# A minibinder for a Brevundimonas toxin

The target is a toxin from Brevundimonas: MKFAFDPGKDASNQEKHGLSLAAVEQGDWTAAFIALDDRWDYGEFRWYAYLPIKGRVHVAVYTERDDVIWMISLRRANPREVRKYDELRTV

The starting binder is: KKYKGRIEILGKIVKDENGKPVDYKINVGVYFEEDNTEEEKRGIIERAKRATKVRERRIASLIQ

Backbone model:
Amino acid sequence: MKFAFDPGKDASNQEKHGLSLAAVEQGDWTAAFIALDDRWDYGEFRWYAYLPIKGRVHVAVYTERDDVIWMISLRRANPREVRKYDELRTV
Amino acid sequence: KKYKGRIEILGKIVKDENGKPVDYKINVGVYFEEDNTEEEKRGIIERAKRATKVRERRIASLIQ
């Protein structure tokens, strides 16, 4: 998988969430649950993933351009989101 | 612009007993609001079809 991100968004993500967007490269994308972010017309499809990284579930927001995943944000999942991930795994 | 109505797409990889990706599943839900026109409903359905195709392409690439 190929990943990219804007350096400005990476800096903002580190400030807001304490995580570099580059951390998604260590994610287990084959164990991810990926959904469409359909709240707004962003001019392109936006996706969010419940993504395990080093044994912790994260929420990754991204768009796809050709064969590249363009990262928008990355944060650790809160307890409600961890429970959602566990539910999705069993059904 | 905030969309009227809602599309839910959820994709996952299916793994065999050895943890190897062997298939995928995509669940799609389309939900209209009471005041959606027929034209709006068709637009929502078409958007869902395009988004599903994008998701399927990405997921399928993870199996190869």

All structures and binding outcomes here are computed predictions, not laboratory measurements.

## The binder's first strand

The binder's Ile7 rests against target Leu36 and makes a backbone hydrogen bond to target Asp38. Would you expect isoleucine 7 to asparagine to help it engage the target?

No, it should hinder engagement, so the starting design remains the incumbent, the best so far. The mutant cannot be placed reliably, but a polar amide probably suits Leu36 poorly.

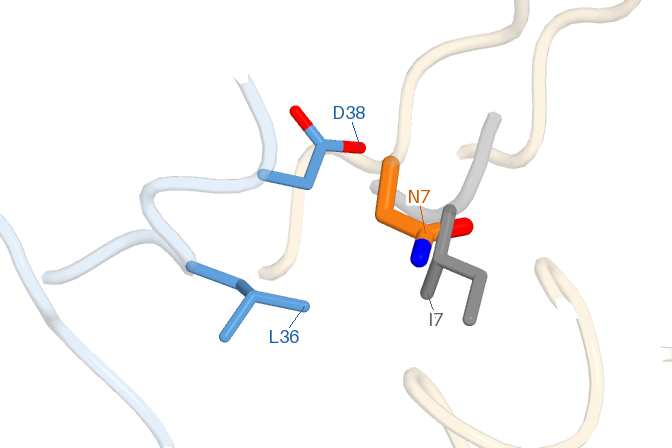
Isoleucine 7 to asparagine, with the old side chain gray, the new one orange, and target Leu36 and Asp38 blue. The close-ups each come from a single predicted structure, whose polar contacts are dashed; the discussion ignores those that don't recur across predictions.

Binder Ile9 meets target Leu36 through both its side chain and a hydrogen bond between backbones. Is the isoleucine 9 to glycine mutant a weaker or stronger partner?

Weaker, the prediction suggests. Its pose is uncertain, though glycine plausibly removes hydrophobic contact and loosens the strand.

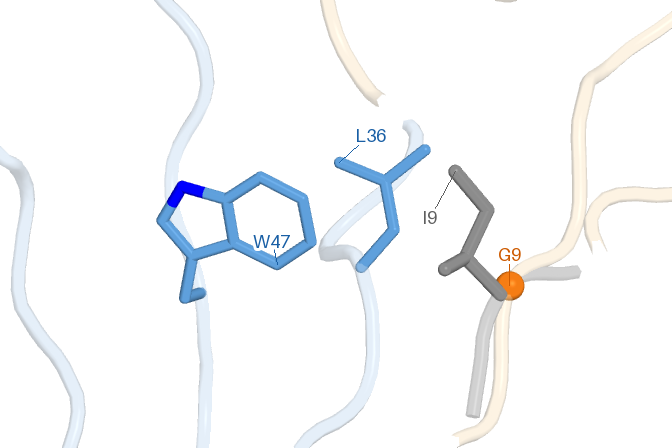
Isoleucine 9 to glycine, with target Leu36 and Trp47.

Binder Lys12 lies against target Phe33. Does binding get worse or better with lysine 12 to histidine?

Better, as modelled, and this mutant becomes the incumbent. His12 touches the same residue, so the contacts alone do not explain the gain; its ring may suit an aromatic neighbour better.

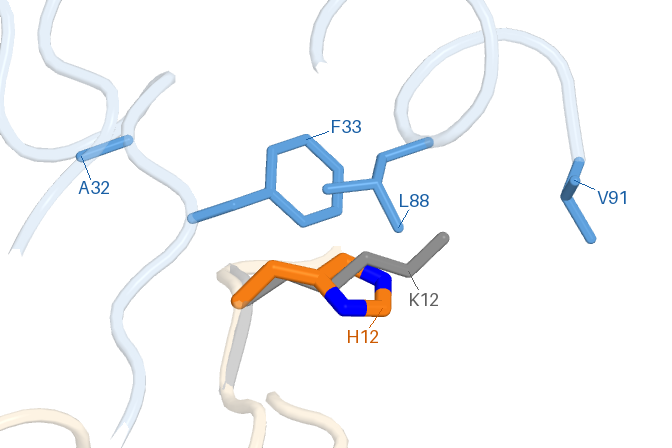
Lysine 12 to histidine, with target Ala32, Phe33, Leu88 and Val91.

Binder Leu10 also touches target Phe33. Is leucine 10 to methionine an improvement over the incumbent?

No, it is predicted to be on par, so leucine stays. Met10 additionally reaches target Ile34 and Ala35, and binder Leu62 picks up target Trp29, without evident benefit.

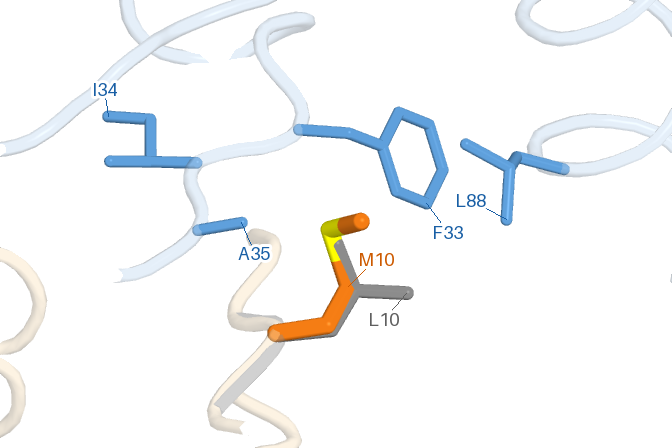
Leucine 10 to methionine, with target Phe33, Ile34, Ala35 and Leu88.

## The helix face and the N-terminal loop

In the binder's helix, Ala51 sits against target Leu36 and Phe45. True or false: alanine 51 to isoleucine would boost affinity?

False; predicted affinity falls sharply. No dependable pose emerges, but the branched side chain is probably too bulky for this spot.

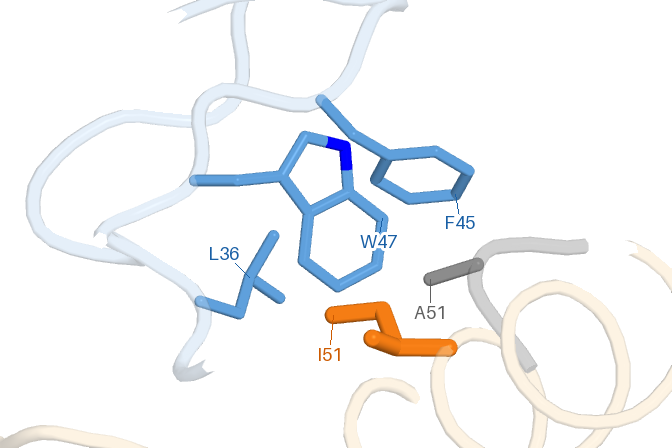
Alanine 51 to isoleucine, with target Leu36, Phe45 and Trp47.

One turn along, binder Arg55 leans on target Ile34 and Trp47. Will arginine 55 to alanine let the binder engage more strongly?

Yes, far more strongly in the prediction, making this the incumbent. Ala55 keeps contact with Trp47, which binder Ile9 and Ala51 now also reach, while binder Val54 meets target Glu64. Removing a long, charged side chain seems to let the binder settle onto a hydrophobic surface.

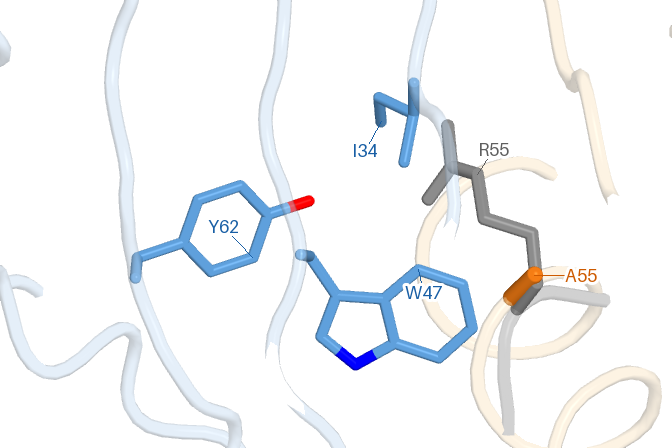
Arginine 55 to alanine, with target Ile34, Trp47 and Tyr62.

Lys2, in the binder's opening loop, touches target Trp40. Would you expect lysine 2 to leucine to help engagement?

No, modelled engagement seems unaffected, and lysine stays. Leu2 only grazes target Asp41, and binder Tyr3 loses its hydrogen bond to that residue, suggesting that these loop contacts contribute little.

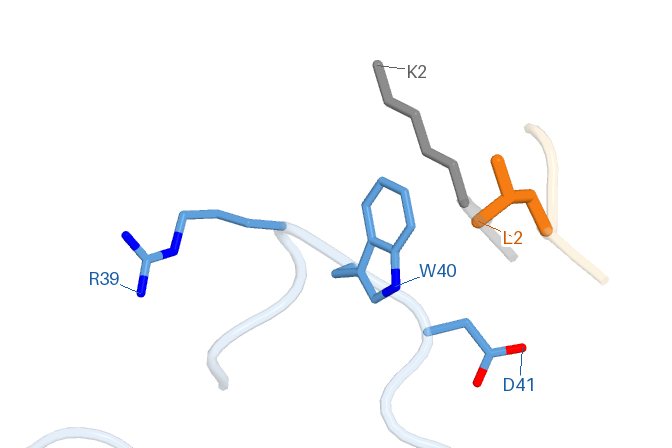
Lysine 2 to leucine, with target Arg39, Trp40 and Asp41.

Near the helix's end, binder Leu62 contacts target Met1 and Trp29. Is the leucine 62 to phenylalanine mutant a weaker or stronger partner?

Apparently neither, by prediction, so the incumbent stands. Phe62 has the same neighbours, and either hydrophobic side chain seems adequate.

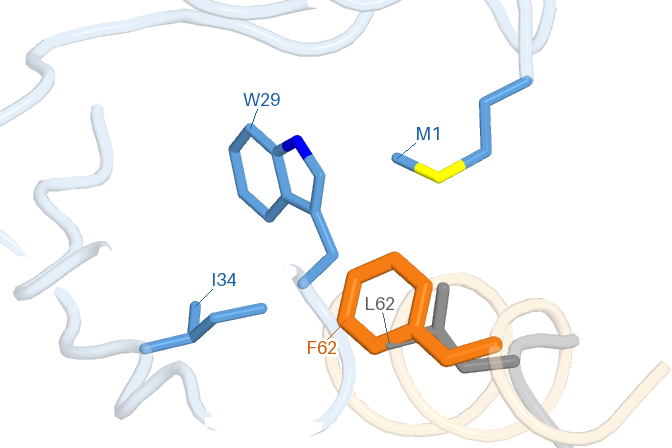
Leucine 62 to phenylalanine, with target Met1, Trp29 and Ile34.

Binder Ala51 now nestles among target Leu36, Phe45 and Trp47. Does binding get worse or better with alanine 51 to phenylalanine?

Much worse, as computed. Phe51 trades Trp47 for target Asp38, while binder Tyr3 and Arg50 lose their packing against target Asp41 and Phe45, respectively. As with isoleucine, extra bulk probably keeps the helix from seating.

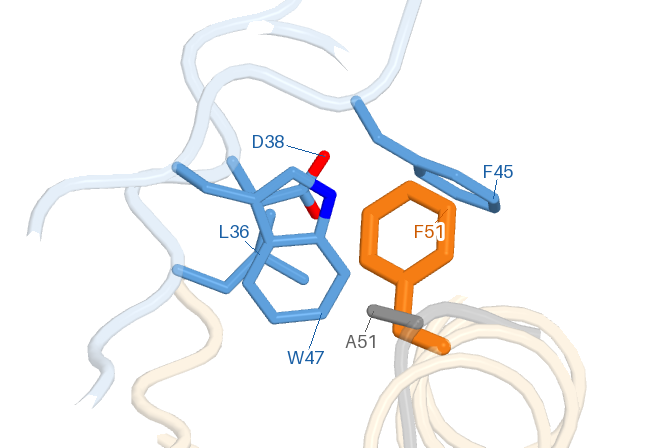
Alanine 51 to phenylalanine, with target Leu36, Asp38, Phe45 and Trp47.

Ile59, in the binder's helix, touches target Ile34. Is isoleucine 59 to leucine an improvement over the incumbent?

Yes, a predicted improvement, and it is carried forward. Leu59 still meets Ile34, and distant binder Lys1 gains contact with target Asp41. Leucine's greater liking for helices or its different shape may help, though the contacts leave the cause open.

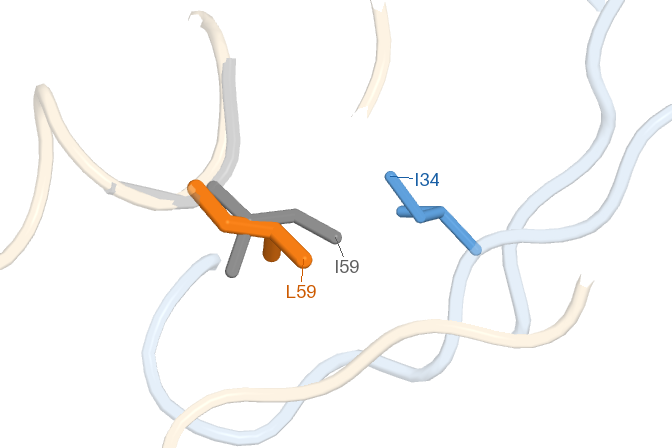
Isoleucine 59 to leucine, with target Ile34.

## The strand and its neighbouring loop

Binder Ile9 pairs with the backbone of target Leu36, and its side chain touches both Leu36 and target Trp47. True or false: isoleucine 9 to arginine would boost affinity?

False; expected affinity drops steeply. Arg9 retains only Trp47, binder Arg47 loses its salt bridge to target Asp38, and binder Lys1 no longer rests on target Asp41. Taken with glycine, this suggests that the site needs a hydrophobic side chain.

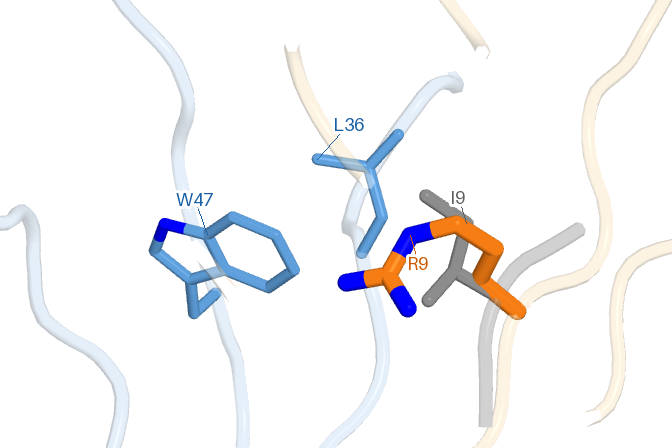
Isoleucine 9 to arginine, with target Leu36 and Trp47.

In the present incumbent, Leu10 touches target Phe33 and Leu88. Will leucine 10 to methionine let this version engage more strongly?

No, about as strongly in the prediction, and leucine again stays. Met10 keeps both contacts, so the two similarly sized side chains look interchangeable.

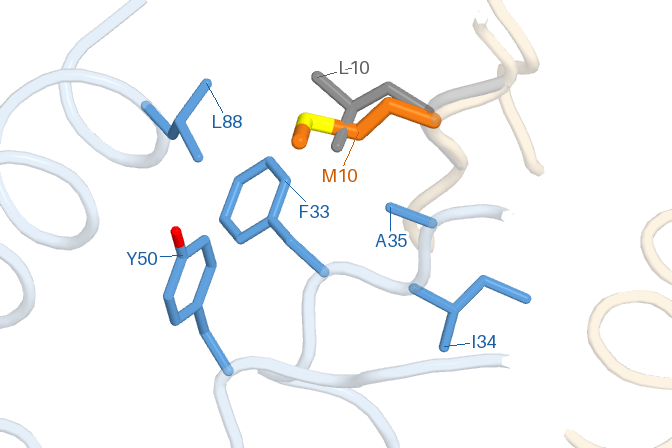
Leucine 10 to methionine, with target Phe33, Ile34, Ala35, Tyr50 and Leu88.

Binder Tyr3 lies against target Trp40 and Asp41, hydrogen bonding to the latter. Would you expect tyrosine 3 to phenylalanine to help engagement?

No, computed engagement seems unchanged, so tyrosine remains. Phe3 gives up the hydrogen bond but keeps both neighbours and adds target Asp38. The ring may matter more than its hydroxyl.

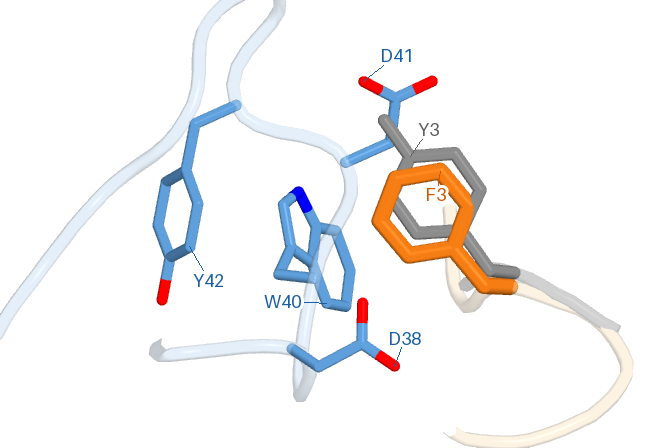
Tyrosine 3 to phenylalanine, with target Asp38, Trp40, Asp41 and Tyr42.

## The helix and the binder's N-terminus

Binder Ala55 sits against target Trp47. Is the alanine 55 to tyrosine mutant a weaker or stronger partner?

Far weaker, the prediction indicates. Tyr55 touches target Trp47 and Ile34 and hydrogen bonds to Ile34's backbone, while binder Leu10 gains target Ala35. However, binder Ala51, Leu59 and Lys1 lose their packing against target Trp47, Ile34 and Asp41, respectively. Like arginine, tyrosine probably props the helix away.

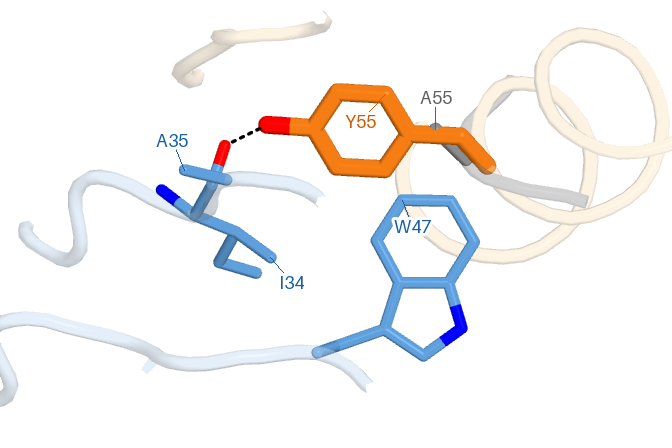
Alanine 55 to tyrosine, with target Ile34, Ala35 and Trp47.

Binder Arg58 contacts target Met1, Glu64 and Ile69, forming a salt bridge with Glu64 and a hydrogen bond to target Asp67's backbone. Does binding get worse or better with arginine 58 to tyrosine?

Worse, as modelled. Tyr58 touches target Met1, Trp29, Ile34 and Ile69 but makes neither polar link, and binder Lys1 stops leaning on target Asp41. The new hydrophobic contacts apparently cannot replace a positive charge beside acidic residues.

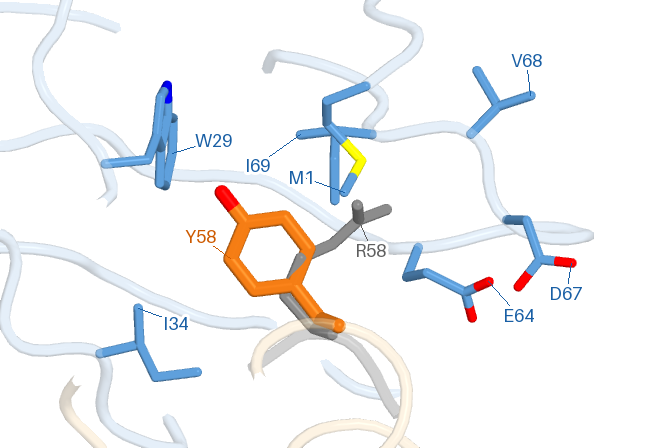
Arginine 58 to tyrosine, with target residues including Met1, Trp29, Ile34, Glu64, Asp67 and Ile69.

Binder Lys1 touches target Asp41, and their backbones share a hydrogen bond. True or false: lysine 1 to arginine would boost affinity?

False; predicted affinity stays level, and lysine is kept. Arg1 finds no lasting contact, which suggests that this end of the chain contributes little.

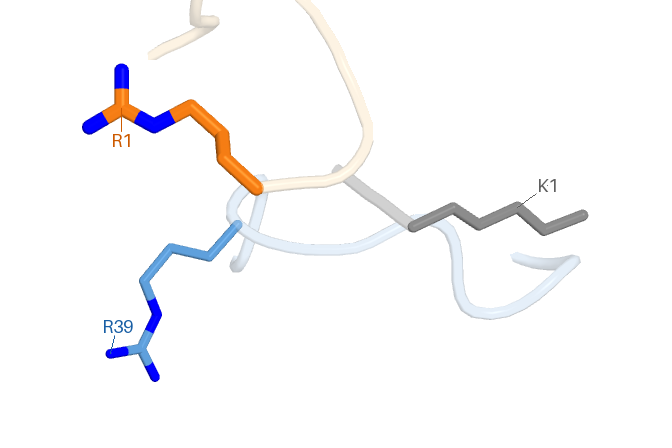
Lysine 1 to arginine, with target Arg39 and the old binder laid onto the new pose.

Arg50, in the binder's helix, rests against target Phe45. Is arginine 50 to valine an improvement over the incumbent?

No, it is expected to be on par, so arginine stays. Val50 still meets Phe45, although binder Lys1 loses its packing against target Asp41. Nonpolar contact from either side chain seems sufficient.

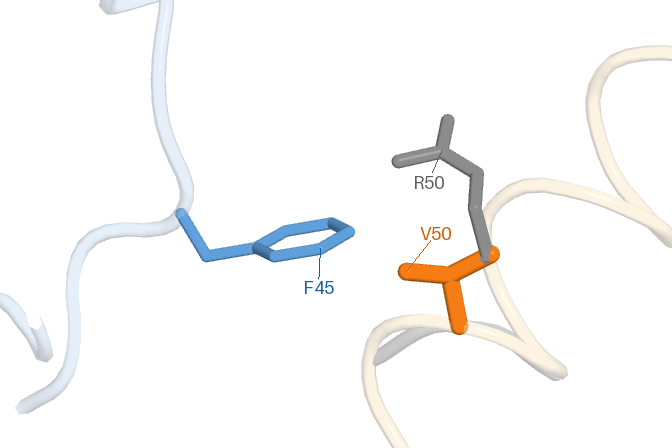
Arginine 50 to valine, with target Phe45.

## The whole interface

The best design combines lysine 12 to histidine, arginine 55 to alanine and isoleucine 59 to leucine, and is predicted to bind far better than the start.

Its sequence is: KKYKGRIEILGHIVKDENGKPVDYKINVGVYFEEDNTEEEKRGIIERAKRATKVAERRLASLIQ

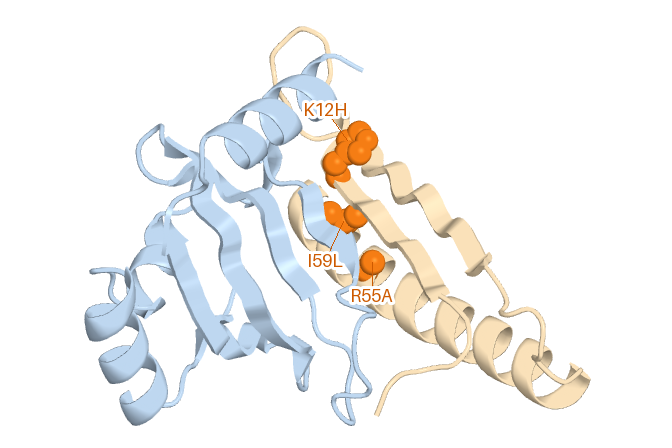
The final complex, with the target pale blue, the binder pale orange, and side chains that differ from the start as orange spheres.

The predictions favor a binder strand that pairs with the target's backbone at Ile34 and Leu36. Hydrophobic side chains at binder positions 7 and 9 cover Leu36, while histidine is preferred to lysine at 12, beside target Phe33. Asparagine at 7 and glycine or arginine at 9 are best avoided.

On the binder's helix, they favor small alanines at 51 and 55, facing the target's patch of Leu36, Phe45 and Trp47; every larger residue tried there fares far worse. They also prefer leucine at 59 against target Ile34, and arginine over tyrosine at 58 beside target Glu64. Binder positions 1, 2, 3, 10, 50 and 62 tolerate the mutations tried, so the priorities are hydrophobic strand contacts, a closely seated helix and the charge pair at 58.